Interviewer: What is the target, and where does the binder sit?

Designer: It is a DUF5667 domain-containing protein from Chloroflexota. The site is mostly helical, with a short loop, and mixes small residues such as alanine and threonine with tyrosines and a few charged groups. A 66-residue minibinder lies against it using two helices. Every structure here is predicted, and every change in binding is computed from those structures rather than measured.

Interviewer: The target sequence is: MLRKRCAGPLLLVLLTVTGCQLTQSAFSRTVGNAGAVFSAASTTLSYAHEGKITSAYAQASFVNYQSELDGLDQQLPSQQGAPDKRTVQHLLDLYRPAIQAVIQPCLEESCHWQAQVAALNRASQAFLMAGG

The starting binder, our first template, is: MSFNQKLYTLKQYSKLFNKSAKEKNKEYSKQSLSIIIDILKELFKDDRDEAIEELEEKKKKFLKSN

What does T9W+L55E+K58Y do to it?

Designer: The modelled interaction gets weaker. Binder W9 reaches beyond target A40 to T43 and Y47, but binder E55 loses the leucine's contact with target V13, and position 58 no longer grazes target C20. The binder also shifts, and its Q12 leaves target A36 and V37. The bulky tryptophan may displace it, though the three effects cannot be separated.

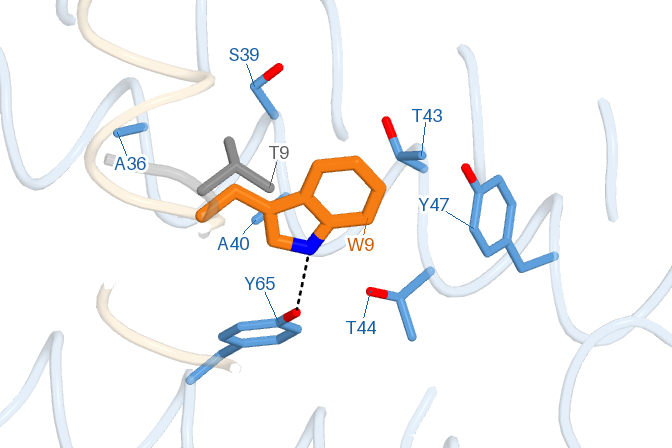
T9W near target A40, T43 and Y47, with the old side chain gray, the new one orange and target residues blue. Only one of the repeated predictions is pictured each time, with dashes for its possible hydrogen bonds; the text goes by what most predictions agree on, which may be fewer bonds.

Interviewer: What about Q5L?

Designer: It strengthens the modelled interaction and becomes the template. Binder Q5 hydrogen-bonds to target S124 and rests against L128. Leucine gives up that bond, keeps target L128 and adds S39, suggesting that nonpolar packing is worth more here than the polar link.

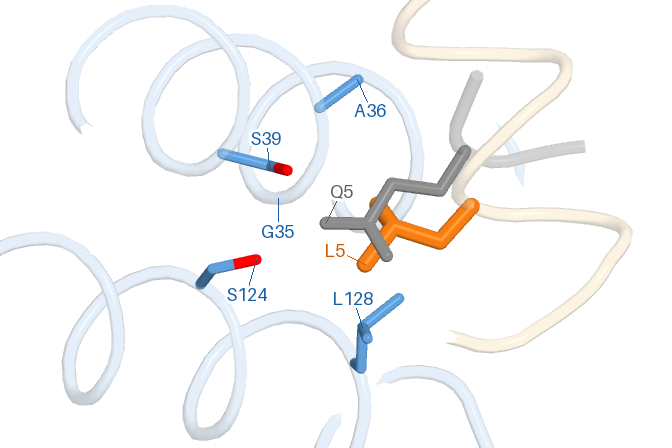
Q5L beside target S39, S124 and L128.

Interviewer: And L5R+Y8F+F17P?

Designer: The modelled interaction gets much weaker, with no reliable placement of the binder. In the template, L5 lies against target S39 and L128, binder Y8 hydrogen-bonds to target Q24, and binder F17 touches target L10. The mutant adds a charge, removes a hydroxyl and puts proline inside the first helix. Any of these could contribute.

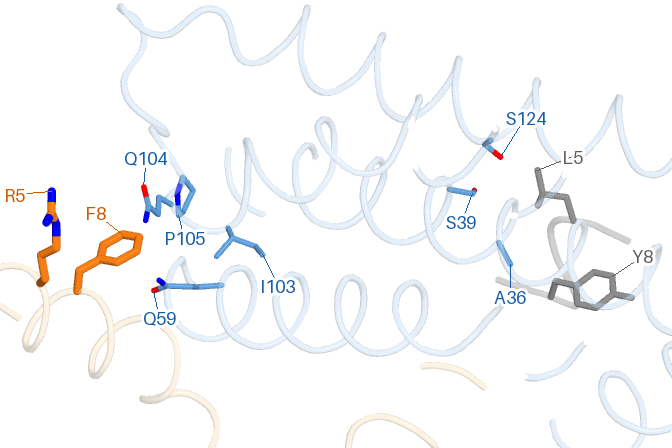
Y8F and L5R laid onto the template's pose, with target residues including A36, S39 and S124.

Interviewer: How does K64A fare?

Designer: The modelled interaction is about the same, so the template stays. Neither residue makes a lasting target contact from this end of the second helix. Binder Y8 loses its contact with target G32 at no evident cost.

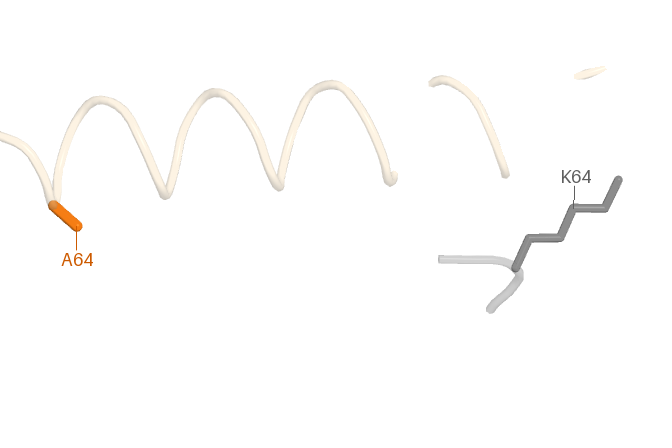
K64A, with the template laid onto the mutant's pose.

Interviewer: What happens with L16V?

Designer: It weakens the modelled interaction greatly. Binder L16, in the first helix, nestles against target S61, N64 and Y65, whereas the mutant cannot be placed with confidence. Valine is shorter and branches next to the backbone, so it probably reaches this patch poorly and supports the helix less well.

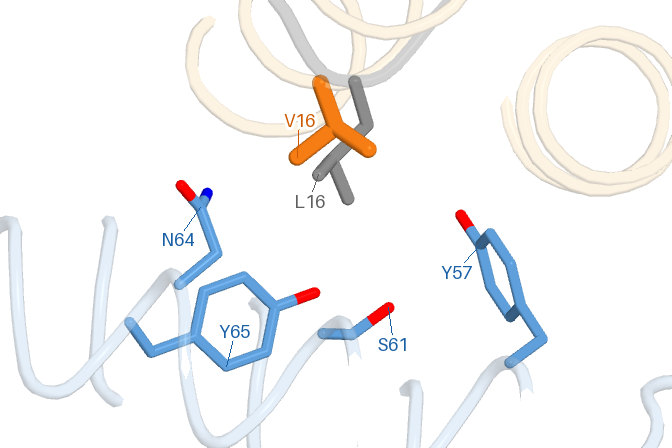
L16V near target Y57, S61, N64 and Y65.

Interviewer: And Y13F?

Designer: The modelled interaction gets stronger, and F13 joins L5 in the template. The ring still sits on target A40 and T43, while the hydrogen bonds to target A40 and T44 disappear. Burying a hydroxyl means stripping away its water, and those bonds may not repay that cost.

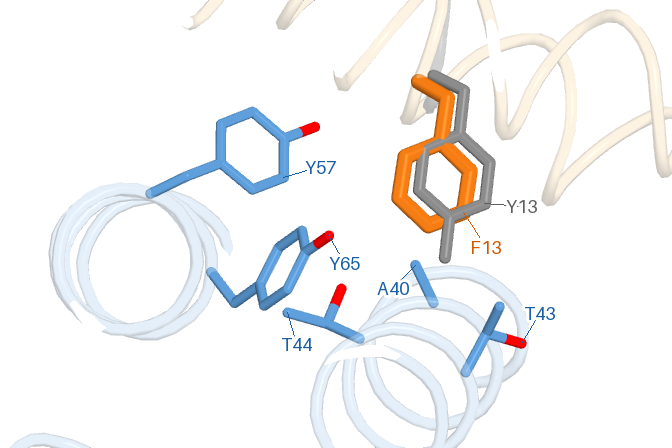
Y13F beside target A40, T43 and T44.

Interviewer: What comes of A21L+E42K+K60I?

Designer: The modelled interaction hardly changes, and none is kept. All three positions lack a stable target contact before and after. Elsewhere, binder Y8 loses its hydrogen bond to target Q24.

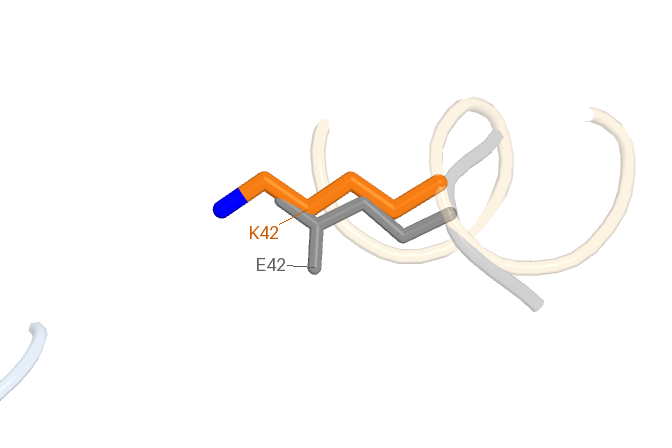
E42K on the binder, with no target residue close enough to draw.

Interviewer: What does E27S do?

Designer: It makes the modelled interaction much weaker, leaving the binder's position uncertain. Binder E27 has no consistent contact with the target, so contacts do not explain this. Serine favors helices less than glutamate does, and might unsettle the second helix.

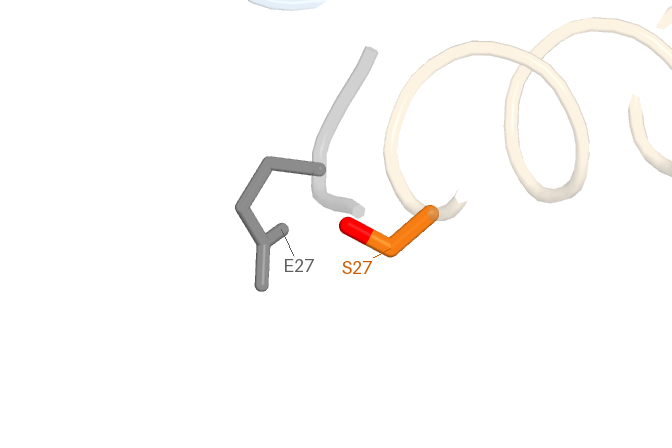
E27S, with the mutant laid onto the template's pose.

Interviewer: And K30E, in the same helix?

Designer: The modelled interaction stays roughly level, and the template keeps K30. Neither side chain engages the target, which may be why reversing the charge matters so little.

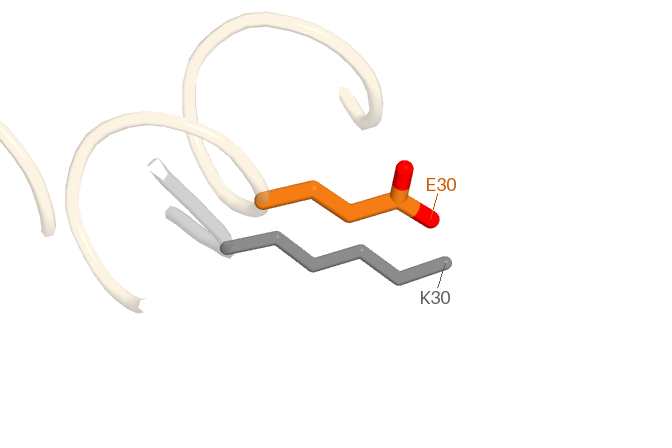
K30E on the binder, with no target residue within drawing range.

Interviewer: How about Q12T+L16W+Q31I?

Designer: That gives a weaker modelled interaction. Binder T12 trades target A36 for Y65, and binder W16 gains hydrogen bonds to target Y57 and S61. Binder I31, however, cannot make the glutamine's hydrogen bonds to T54 in the target loop, and neighbors in the second helix lose some packing. Those losses may outweigh the gains, but no single mutation is isolated.

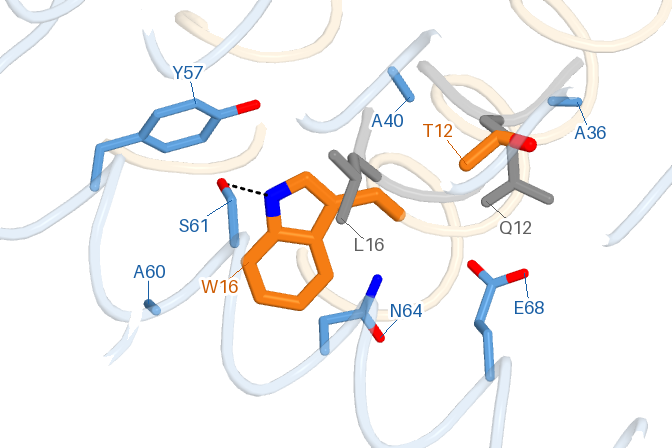
Q12T and L16W among target A36, A40, Y57, S61 and N64.

Interviewer: What is the result of S32Y?

Designer: The modelled interaction becomes far weaker, and no dependable pose emerges. The small binder S32 sits against target Y57 and hydrogen-bonds to it. There is probably too little room there for an aromatic ring.

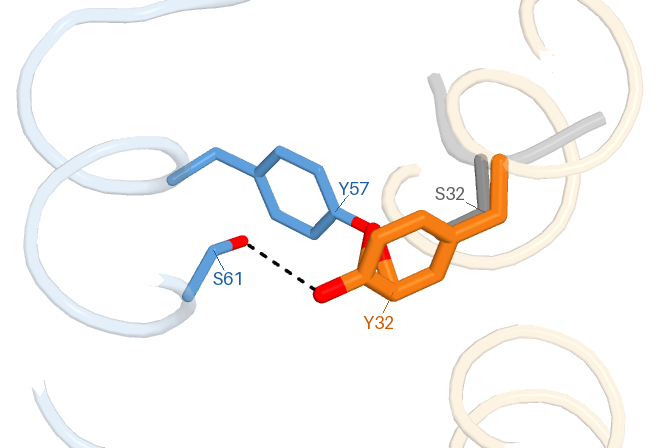
S32Y beside target Y57 and S61.

Interviewer: And F13N+K15Y+E54I?

Designer: The modelled interaction weakens sharply, with no trustworthy arrangement of the complex. The binder loses the F13 ring that covers target A40 and T43, along with the K15 charge that pairs with target E68. Binder E54 has no regular partner on the target, so the first two losses are likelier causes, though that is an inference.

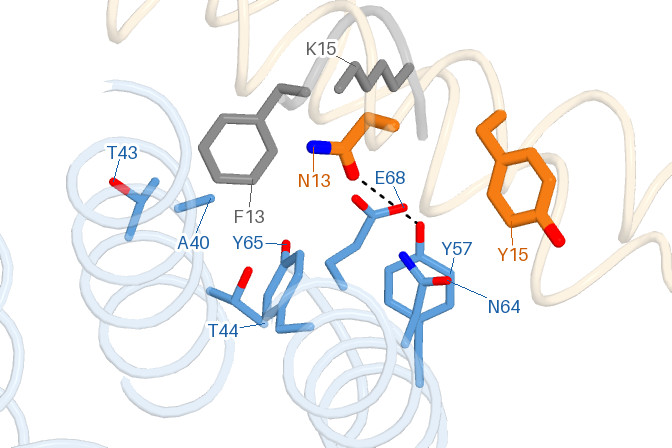
F13N and K15Y near target A40, T43, Y65 and E68.

Interviewer: What about D38F?

Designer: The modelled interaction gets weaker. Binder D38 both touches target Y47 and hydrogen-bonds to it, while phenylalanine only touches it. Binder Y8 also loses its bond to target Q24, and binder S32 its packing against target Y57. In this template, the ring apparently does not make up for those losses.

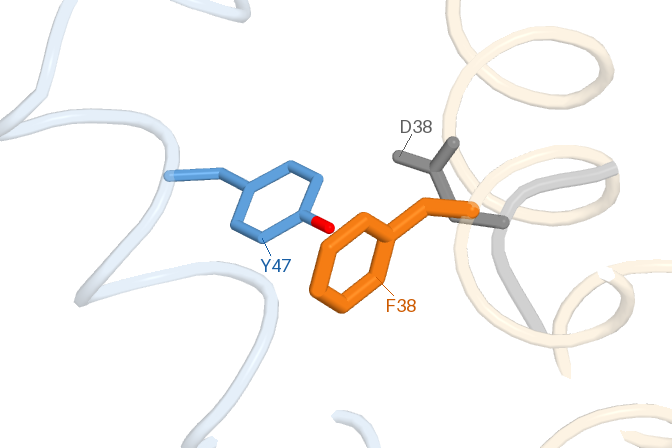
D38F beside target Y47.

Interviewer: How does S14L+Q31M+D38V compare?

Designer: Its modelled interaction is weaker than the template's. Binder M31 still lies against target I53, T54 and Y57, and binder V38 against target Y47, but both positions lose their hydrogen bonds. Binder position 14 loses a glancing contact with target L14. This fits a preference for polar partners at target T54 and Y47, without showing which mutation matters most.

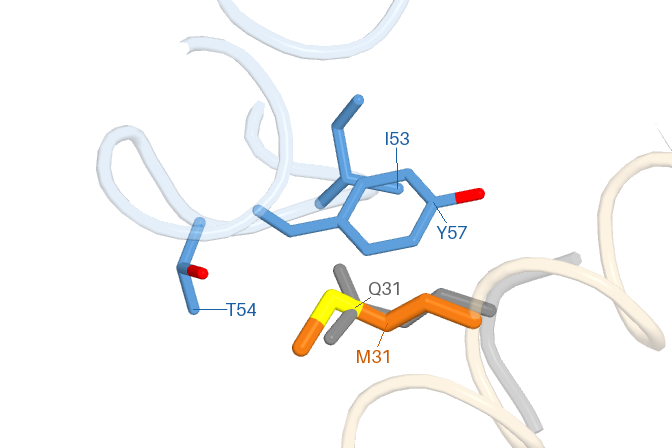
Q31M beside target I53, T54 and Y57.

Interviewer: What happens with Q12K+S32A+I39Y?

Designer: The modelled interaction gets stronger, and all three enter the template. Binder K12 keeps the packing against target A36, V37 and A40, and adds a hydrogen bond to target N33 and a salt bridge with E68. Lysine plausibly suits this spot because its long carbon chain can cross small nonpolar residues and deliver a charge beyond them. Binder Y39 gains a contact with target T43, while binder A32 only brushes target Y57. Hydrogen bonds from binder positions 28, 32 and 38 are lost, so this is a net gain that belongs to the set.

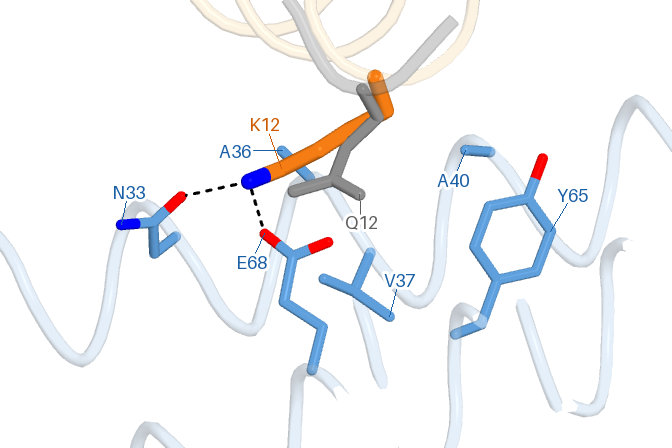
Q12K among target N33, A36, V37, A40 and E68.

Interviewer: What does E27S do on this template?

Designer: Again the modelled interaction is much weaker, and the binder has no convincing placement. Its E27 still makes no lasting target contact, so an effect on the binder's own structure remains a plausible guess.

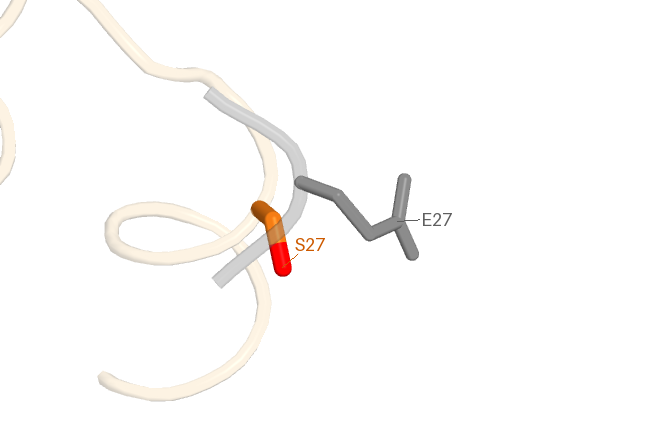
E27S, with the mutant overlaid on the current template's pose.

Interviewer: And S14F?

Designer: A much weaker modelled interaction results. Neither residue holds a contact with the target, yet the binder shifts, its L5 leaves target A36, and its E42 loses a hydrogen bond to target Y47. A large ring on the first helix may disturb how the binder's helices fit together.

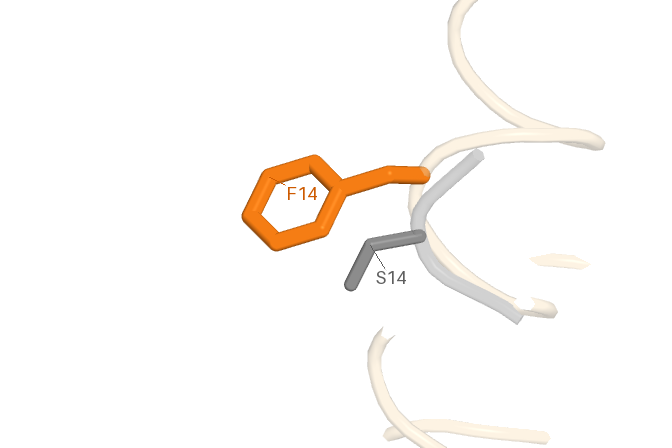
S14F, with the template laid onto the mutant's pose.

Interviewer: What about E27S+L43M+K59F?

Designer: The modelled interaction gets far weaker. None of these second-helix positions engages the target directly, but the pose moves, and binder K12, D38 and Y39 lose contacts with target N33, Y47 and T43, respectively. E27S is the likeliest cause, given its effect alone, although the other mutations may contribute.

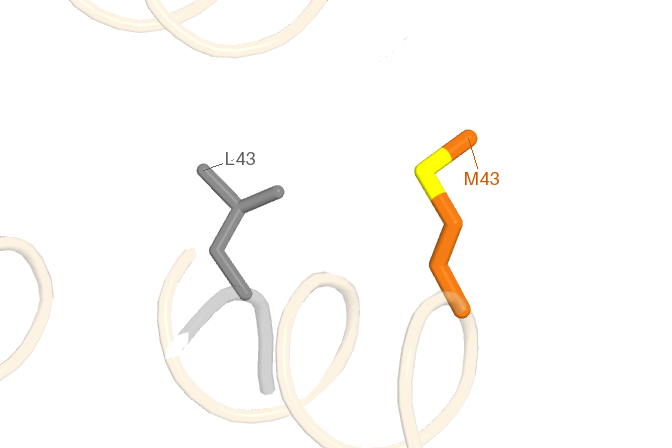
L43M, with the template laid onto the mutant's pose.

Interviewer: And K30E+E42K+S65T?

Designer: The modelled interaction is essentially unchanged, so the template stays. Binder positions 30 and 65 have no stable target contacts. Binder E42 hydrogen-bonds to target Y47 and forms a salt bridge with target K52, but also lies near the negatively charged target E50. Lysine at 42 has none of these contacts, so lost attraction and relieved repulsion may roughly cancel.

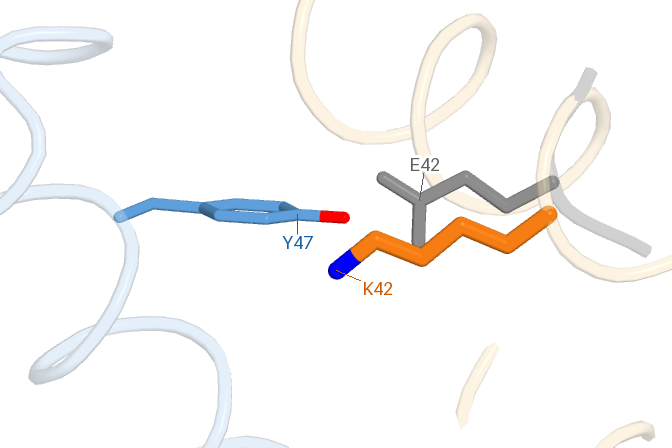
E42K near target Y47, with the template laid onto the mutant's pose.

Interviewer: Which design comes out best overall?

Designer: The one carrying Q5L+Q12K+Y13F+S32A+I39Y. Its modelled interaction is much stronger than the starting binder's, and its interface is predicted with confidence. Its sequence is: MSFNLKLYTLKKFSKLFNKSAKEKNKEYSKQALSIIIDYLKELFKDDRDEAIEELEEKKKKFLKSN

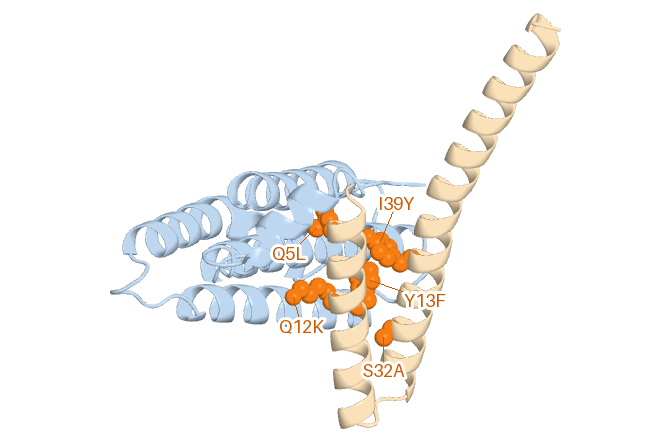
The final complex, with the target pale blue, the binder pale orange and side chains that differ from the start as orange spheres.

Interviewer: So what does this target want from a binder?

Designer: Along the binder's first helix, the predictions favor nonpolar side chains that fit closely: leucine at 5 over target G35 and A36, phenylalanine at 13 over target A40 and T43, and leucine rather than valine at 16, against target S61, N64 and Y65. The best design also pairs lysines at 12 and 15 with target E68, though neither position is changed alone.

On the second helix, they favor glutamine at 31, hydrogen-bonding to target T54, with the caveat that its replacements come with other mutations. Aspartate at 38 is preferred to phenylalanine beside target Y47. Binder Y28 and I35, never varied, rest against target Y57, and binder Y39 reaches target T43. Position 32 appears to need a small side chain.

The predictions argue against aromatic bulk at binder positions 14 and 32, and against serine at 27. Positions 14 and 27 make no lasting target contact, so being off the interface does not make a residue free to change. Nor do they reward every hydrogen bond: at 5 and 13, they favor dropping the polar group and keeping the packing.